The starting design is a 125-residue nanobody (VHH) that sits against a mostly helical surface of a plasmid stabilization protein from Cyclobacterium. All structures here are modelled, and every binding outcome is a prediction drawn from them, not a measurement.

Target sequence: MKKLQVVWTDESLNDLEIIYDFLAEISRKSAKNVVQSILAKTRQLETFPESGSPHEANISIVGSYRFLVQGNYKIIYSIEGDALYVEAVVDTRQDPASLRF

Starting nanobody: EVQLVESGGGVVQPGRSLRLSCAASGFTFSKFNMHWVRQAPGKGLEWIGNINTYDYIEYNPSLKSLVTISRDDSTNTLYLQMNSLRAEDTAIYYCARPENAHKVMNPDIADLAYWGKGTLVTVSS

Co-folded model of the target and the binder:
Amino acid sequence: MKKLQVVWTDESLNDLEIIYDFLAEISRKSAKNVVQSILAKTRQLETFPESGSPHEANISIVGSYRFLVQGNYKIIYSIEGDALYVEAVVDTRQDPASLRF
Amino acid sequence: EVQLVESGGGVVQPGRSLRLSCAASGFTFSKFNMHWVRQAPGKGLEWIGNINTYDYIEYNPSLKSLVTISRDDSTNTLYLQMNSLRAEDTAIYYCARPENAHKVMNPDIADLAYWGKGTLVTVSS
Repeated sequence: MKKLQVVWTDESLNDLEIIYDFLAEISRKSAKNVVQSILAKTRQLETFPESGSPHEANISIVGSYRFLVQGNYKIIYSIEGDALYVEAVVDTRQDPASLRF
Repeated sequence: EVQLVESGGGVVQPGRSLRLSCAASGFTFSKFNMHWVRQAPGKGLEWIGNINTYDYIEYNPSLKSLVTISRDDSTNTLYLQMNSLRAEDTAIYYCARPENAHKVMNPDIADLAYWGKGTLVTVSS
């Protein structure tokens, strides 16, 4: 089975940093655990790139997107050729109108 | 200049443990995933594992029970703890860094841009 390369965009890495920093103000250990669980969840996409659900993108965004859920977070990704791009990590409780996806 | 310097190698008896260190300089160590790779005499490179900037660790499945990777961002040091060493663990051990900060969850050796000179571990019976 061909493994896809999982690539994090600069924007999705910034999302992780924001999540980490917010949680770390309460507990550094908890922040690491949450981010580590998000990273672990994305590993399944190397082998099972279509295991996520279809994501209905904002009308201003062109493309076919999928997502995984880990805890309170939605991991939005796309597949382009032999690579899989993690595009965003968003809090599932956020207003959909404020999201860039 | 990116520099990676491995240390802690030497001759050890089978069944013993050994901890290797990799001192990093010339870049913001805390921003990069770091890898361990080894090469046994006459063989190709074998990826051991990596640790990312959030201390998430991935191991080569065949080595997972034998090794532990850690990092100390305050001293810019990467560590490899090896336990219950066997003759087949005789190798040159390298630390390595990918080209790009943060971007790729990638165990592929071909994507590692900067390498140390390695430290030799000899397990002699």

Numbering runs sequentially along each chain and follows no antibody scheme. In the binder's CDR2 loop, Tyr54 and Tyr56 rest against the target's helices, while Asp55 and Glu58 form salt bridges with target Lys32 and Arg43, respectively. In CDR3, His102 lies against target Leu13, and Met105 against target Leu39 and Arg43. Each candidate is built from the best design so far and compared with it.

## Candidate 1

True or false: P107R, in CDR3, is predicted to weaken binding.

False: predicted binding becomes far stronger. The binder's proline has no lasting contact with the target, whereas arginine lies along target Arg43 and forms a salt bridge with target Glu46. These gains apparently outweigh the cost of bringing two positive charges together. P107R is carried forward.

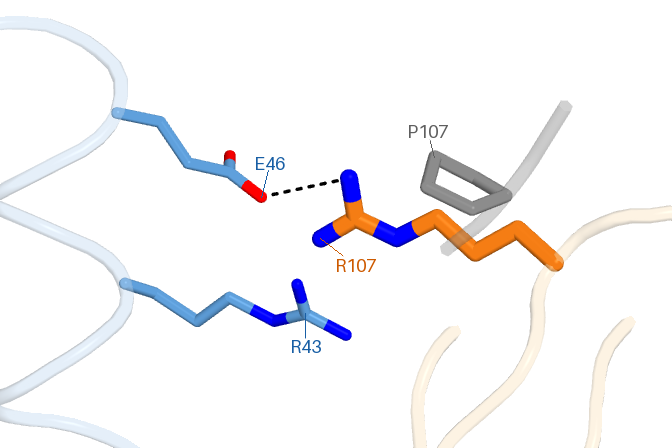
P107R beside target Arg43 and Glu46, with the old side chain gray, the new one orange and target residues blue. The close-ups each come from a single predicted structure, whose polar contacts are dashed; a bond that most other predictions lack is treated as absent in the text.

## Candidate 2

Is the Y54L/Y56Q variant predicted to be the better binder?

No, it is predicted to be far worse. Binder Tyr54 normally meets target Tyr20 and Val35, while Tyr56 covers target Gln36, Leu39 and Ala40. With both rings gone, the binder cannot be placed reliably, and this pair alone cannot apportion the blame.

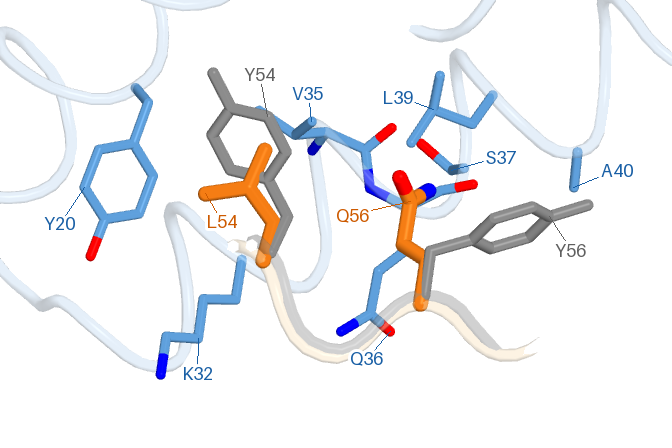
Y54L/Y56Q laid onto the earlier pose, near target Tyr20, Val35, Gln36, Leu39 and Ala40.

## Candidate 3

Where does Y54H/V104Y land relative to the best design so far?

Far below it in predicted binding. Histidine puts a smaller, more polar ring at position 54, and tyrosine enlarges CDR3's Val104, which nestles against target Trp8, Leu13 and Leu39. No dependable pose emerges, and either mutation could be responsible.

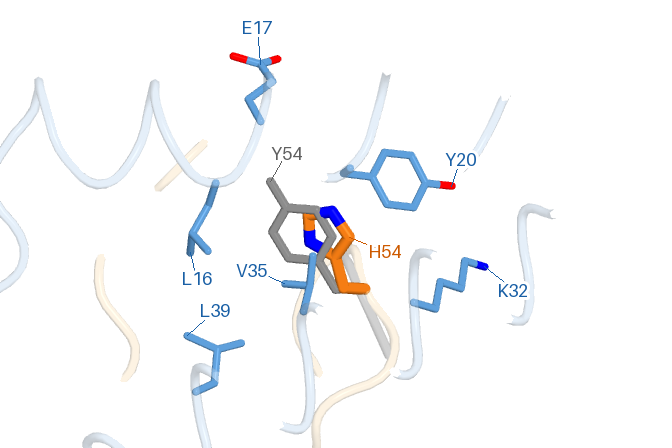
Y54H laid onto the earlier pose, near target Leu16, Tyr20 and Val35.

## Candidate 4

How would Y54W change the binder's engagement with the target?

It greatly weakens modelled engagement. Tryptophan keeps tyrosine's contacts and adds target Leu16, Glu17 and Leu39, but the pose shifts. Binder Tyr56 trades target Gln36 and Ala40 for Leu13, and binder Glu58 loses its salt bridge to target Arg43. New bridges from binder Asp73 and Arg107 to target Arg28 and Asp10, respectively, seem not to compensate. The larger ring probably fits only at its neighbours' expense.

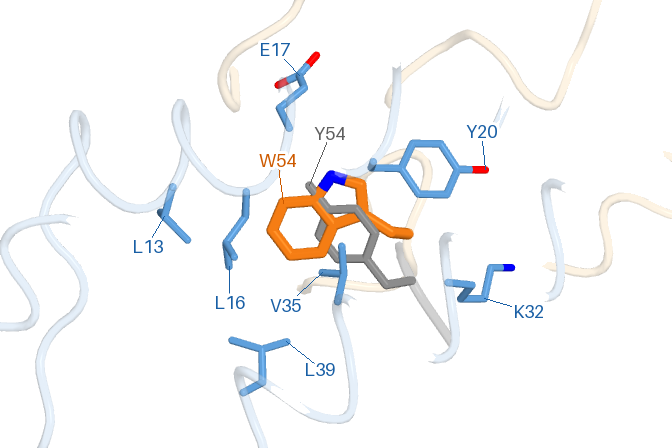
Y54W among target Leu16, Glu17, Tyr20, Val35 and Leu39.

## Candidate 5

Is N52R tolerated without loss of predicted affinity?

No, predicted affinity falls sharply. Asn52, in CDR2, only grazes target Leu39, yet arginine here leaves the binding pose uncertain. A long, positive side chain may be hard to accommodate near target Leu39 and Arg43.

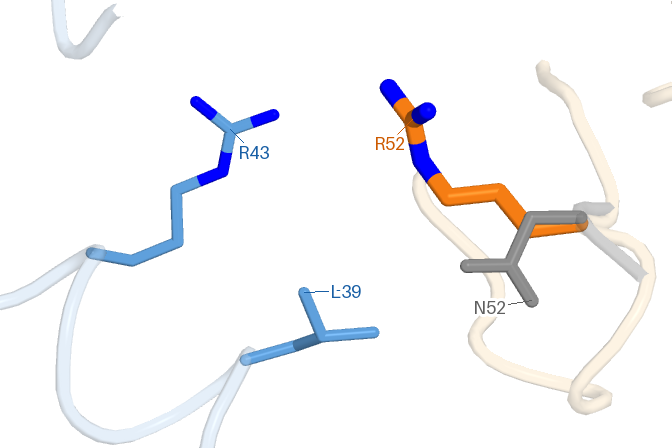
N52R laid onto the earlier pose, beside target Leu39 and Arg43.

## Candidate 6

True or false: Y56W is expected to make the nanobody a weaker binder.

True, it is predicted to be much weaker. Binder Tyr56 lies across target Gln36, Leu39 and Ala40, and tryptophan yields no trustworthy arrangement. Being aromatic is apparently not enough to fit this stretch of helix.

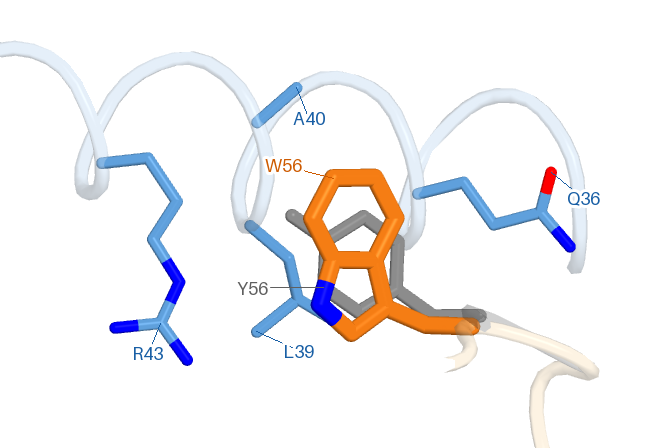
Y56W with target Gln36, Leu39, Ala40 and Arg43.

## Candidate 7

Is Y54L on its own predicted to give the better binder?

No, it is predicted to be far worse, so it is damaging even without Y56Q. Leucine is hydrophobic but probably cannot reproduce the flat surface that tyrosine offers target Tyr20 and Val35. The variant's placement is unresolved.

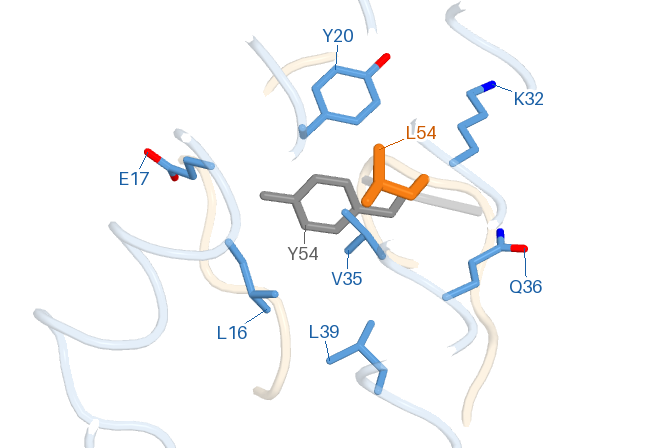
Y54L with target Tyr20, Val35 and Gln36.

## Candidate 8

Where does R107T land against the best design so far?

Below it in predicted binding. Threonine makes no persistent target contact, giving up both the salt bridge to target Glu46 and the packing along Arg43. Like the original proline, it seems to lack the necessary reach and charge.

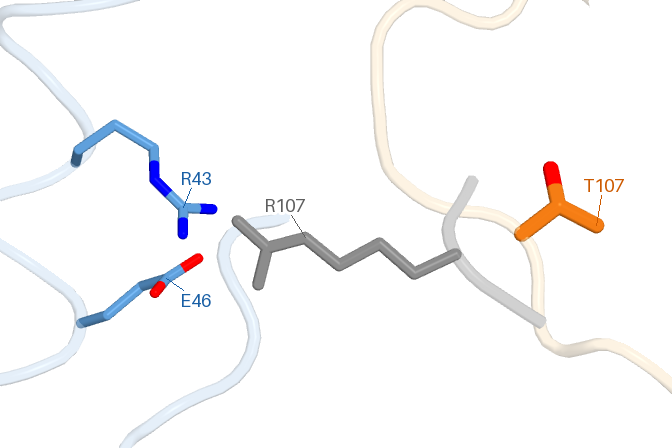
R107T with target Arg43 and Glu46.

## Candidate 9

How would D55S affect engagement with the target?

Predicted engagement weakens greatly. Binder Asp55 leans against target Lys32, pairs with its charge, and makes a backbone hydrogen bond to target Gln36. Neutral serine gives no reliable pose, suggesting that the salt bridge helps position CDR2.

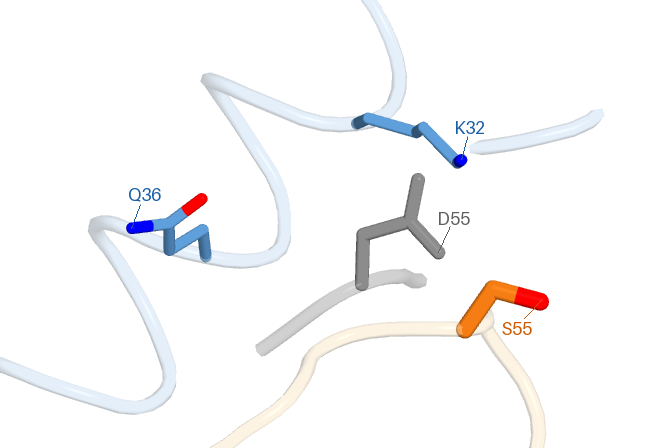
D55S with target Lys32 and Gln36.

## Candidate 10

Is V104Y alone tolerated without loss of computed affinity?

No, the computed loss is large. Valine fits against target Trp8, Leu13 and Leu39, whereas tyrosine holds no consistent contact, probably because it is too bulky for this hydrophobic patch. This mutation could account for candidate 3, leaving the effect of Y54H unknown.

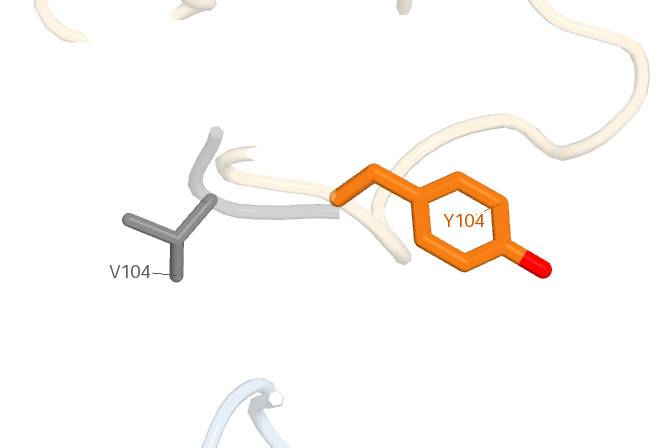
V104Y with the earlier binder laid onto the new pose and no target residue drawn.

## Candidate 11

True or false: Y54I weakens predicted binding.

True, and by a wide margin. With isoleucine replacing the ring that meets target Tyr20 and Val35, no convincing complex is modelled. As with leucine, hydrophobicity seems a poor substitute for tyrosine's shape.

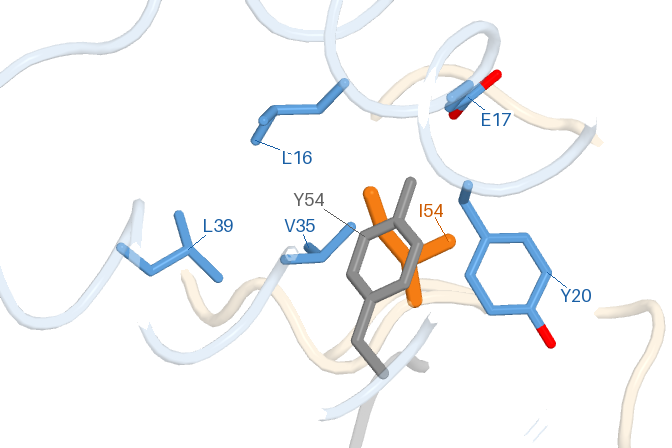
Y54I with target Leu16, Tyr20 and Val35.

## Candidate 12

Is the D55T variant predicted to bind better?

No, it is predicted to bind far worse. Threonine cannot form aspartate's salt bridge to target Lys32, and the pose becomes uncertain. Two small hydroxyl side chains now fare alike, which points toward the missing negative charge.

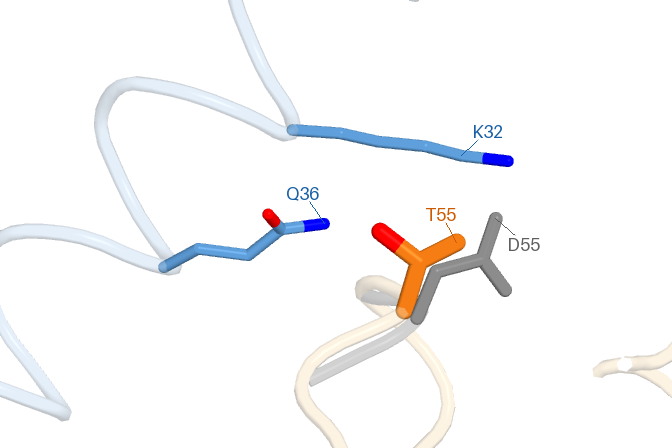
D55T laid onto the earlier pose, beside target Lys32 and Gln36.

## Candidate 13

Where does T53L/H102R land relative to the best design so far?

Above it in predicted binding. In that design, binder His102 only brushes target Leu13 and Glu17. Arginine settles against Leu13 and hydrogen-bonds to target Asn14 and the backbone of Asp10, using both its hydrocarbon stem and its polar tip. In CDR2, Leu53 just reaches target Lys32, where threonine has no stable contact. The contacts suggest that Arg102 contributes more, but neither mutation is tested alone. Both are carried forward.

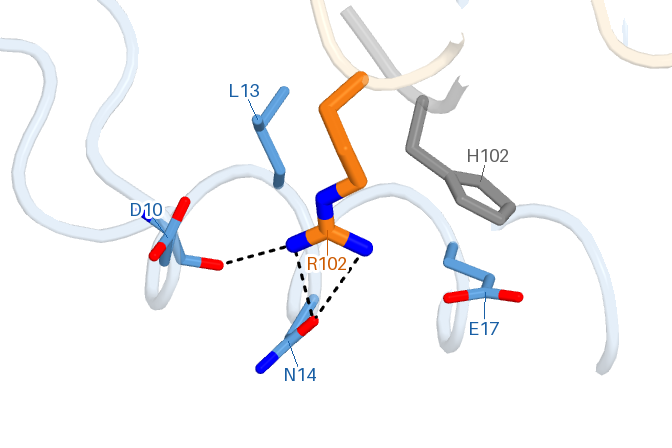
H102R with target Asp10, Leu13, Asn14 and Glu17.

## Candidate 14

How would Y54E change engagement with the target?

Modelled engagement becomes far weaker, with no well-defined pose. Glutamate removes the ring from beside target Tyr20 and Val35 and introduces a charge that is probably costly to bury there.

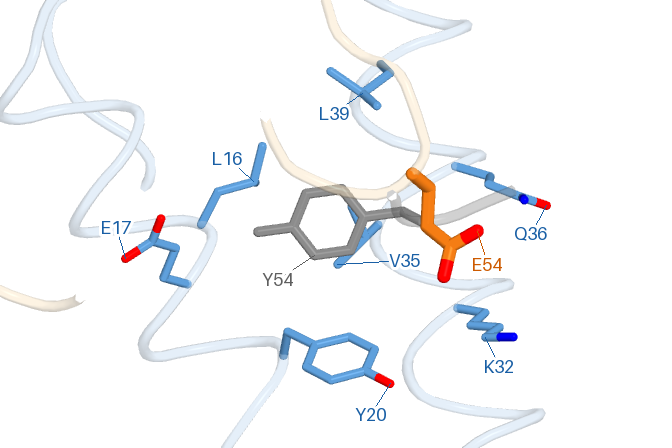
Y54E with target Glu17, Tyr20 and Val35.

## Candidate 15

Is Y54E/M105Y tolerated without loss of predicted affinity?

No, predicted affinity drops steeply. Besides losing Tyr54, the binder loses Met105, which contacts target Trp8, Leu39 and Arg43 and makes a backbone hydrogen bond to Arg43. The variant cannot be positioned with confidence. Since Y54E does that alone, little can be concluded about M105Y.

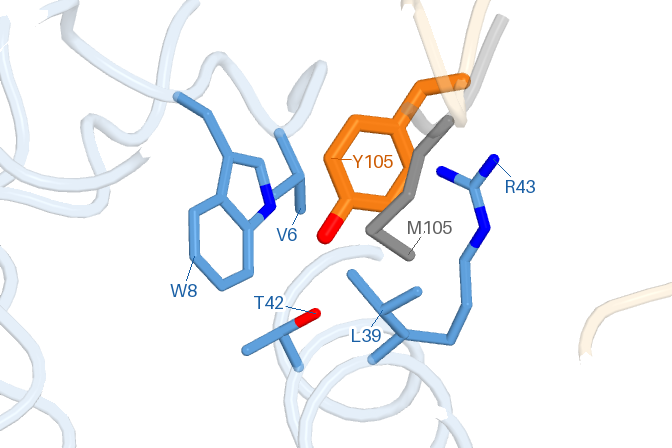
M105Y laid onto the earlier pose, near target Trp8, Leu39 and Arg43.

## Candidate 16

True or false: M105V gives a weaker predicted binder.

True, predicted binding weakens. Methionine spans target Trp8, Leu39 and Arg43, while valine merely skims Arg43 and loses the backbone hydrogen bond. A short, branched side chain probably cannot reach across this surface.

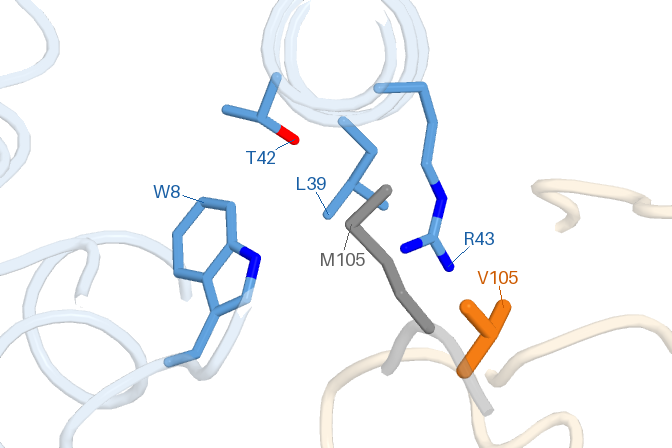
M105V with target Trp8, Leu39, Thr42 and Arg43.

## Candidate 17

Is the Y56I variant predicted to be the better binder?

No, it is predicted to be much worse. Removing the ring that covers target Gln36, Leu39 and Ala40 leaves no dependable pose. Together with Y56W, this suggests a site that suits tyrosine's particular size and shape.

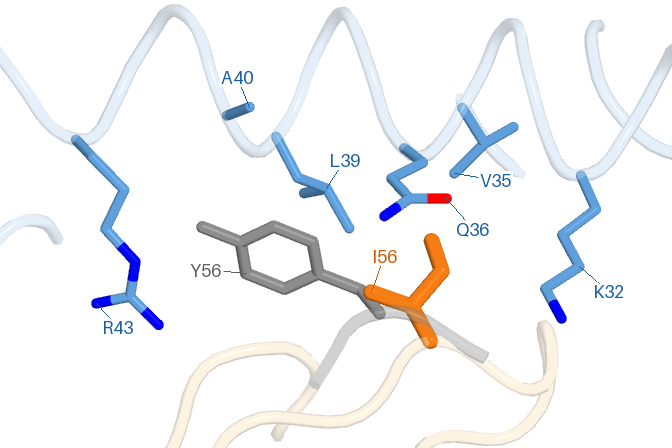
Y56I with target Gln36, Leu39 and Ala40.

## Candidate 18

Where does V104I land against the best design so far?

Above it in predicted binding. Isoleucine, one carbon larger, keeps only Leu13 of valine's target partners Trp8, Leu13 and Leu39. Nearby, binder Met105 loses target Trp8, while binder Arg102 gains a salt bridge to target Asp10. A small adjustment of CDR3 may be responsible, but the contacts do not clearly explain the gain. V104I is kept.

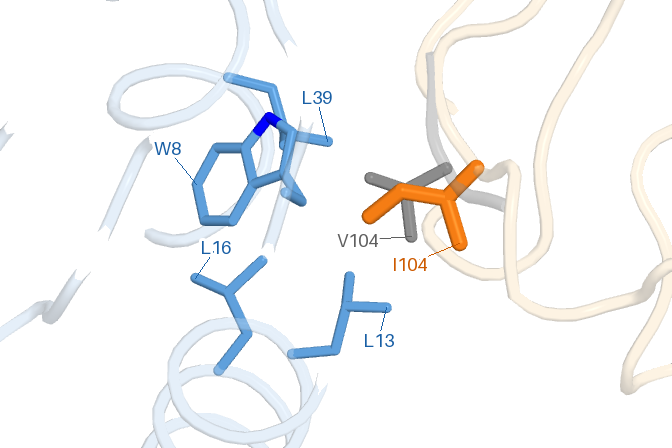
V104I with target Trp8, Leu13, Leu16 and Leu39.

## What the predictions favor

The best design overall is candidate 18, carrying T53L/H102R/V104I/P107R. It is predicted to bind far better than the starting design, and its interface is modelled with confidence.

Final sequence: EVQLVESGGGVVQPGRSLRLSCAASGFTFSKFNMHWVRQAPGKGLEWIGNINLYDYIEYNPSLKSLVTISRDDSTNTLYLQMNSLRAEDTAIYYCARPENARKIMNRDIADLAYWGKGTLVTVSS

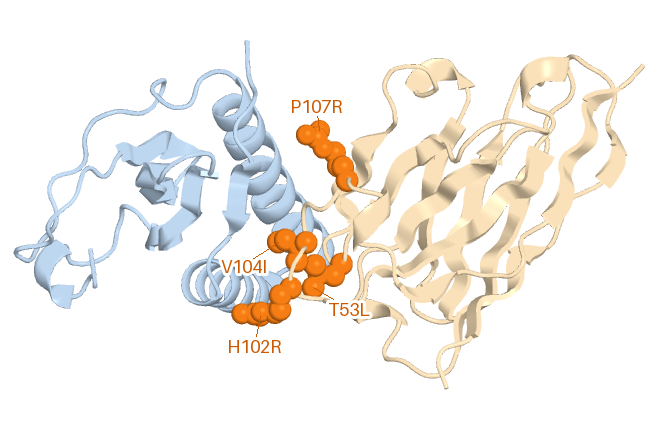
The whole final complex, with the target pale blue, the binder pale orange and side chains that differ from the start as orange spheres.

In the binder's CDR2, the predictions favor Tyr54 against target Tyr20 and Val35, negatively charged Asp55 against target Lys32, and Tyr56 across target Gln36, Leu39 and Ala40. Binder Glu58 adds a salt bridge to target Arg43, though it is never varied. Leu53 is accepted, but its own contribution is unknown.

In CDR3, they favor hydrophobic side chains flanked by arginines. Ile104 offers a modestly sized aliphatic group to target Leu13, and the long, flexible Met105 reaches target Leu39 and Arg43. Binder Arg107 pairs with target Glu46, while Arg102, introduced only alongside Leu53, engages target Asp10, Leu13 and Asn14.

The predictions argue against replacing either of the binder's interface tyrosines, even with tryptophan, and against neutralizing Asp55, placing arginine at 52 or tyrosine at 104, or shortening the side chains at 105 and 107. They favor keeping the Tyr54–Asp55–Tyr56 segment intact while CDR3 reaches the target's acidic residues on either side of the hydrophobic patch.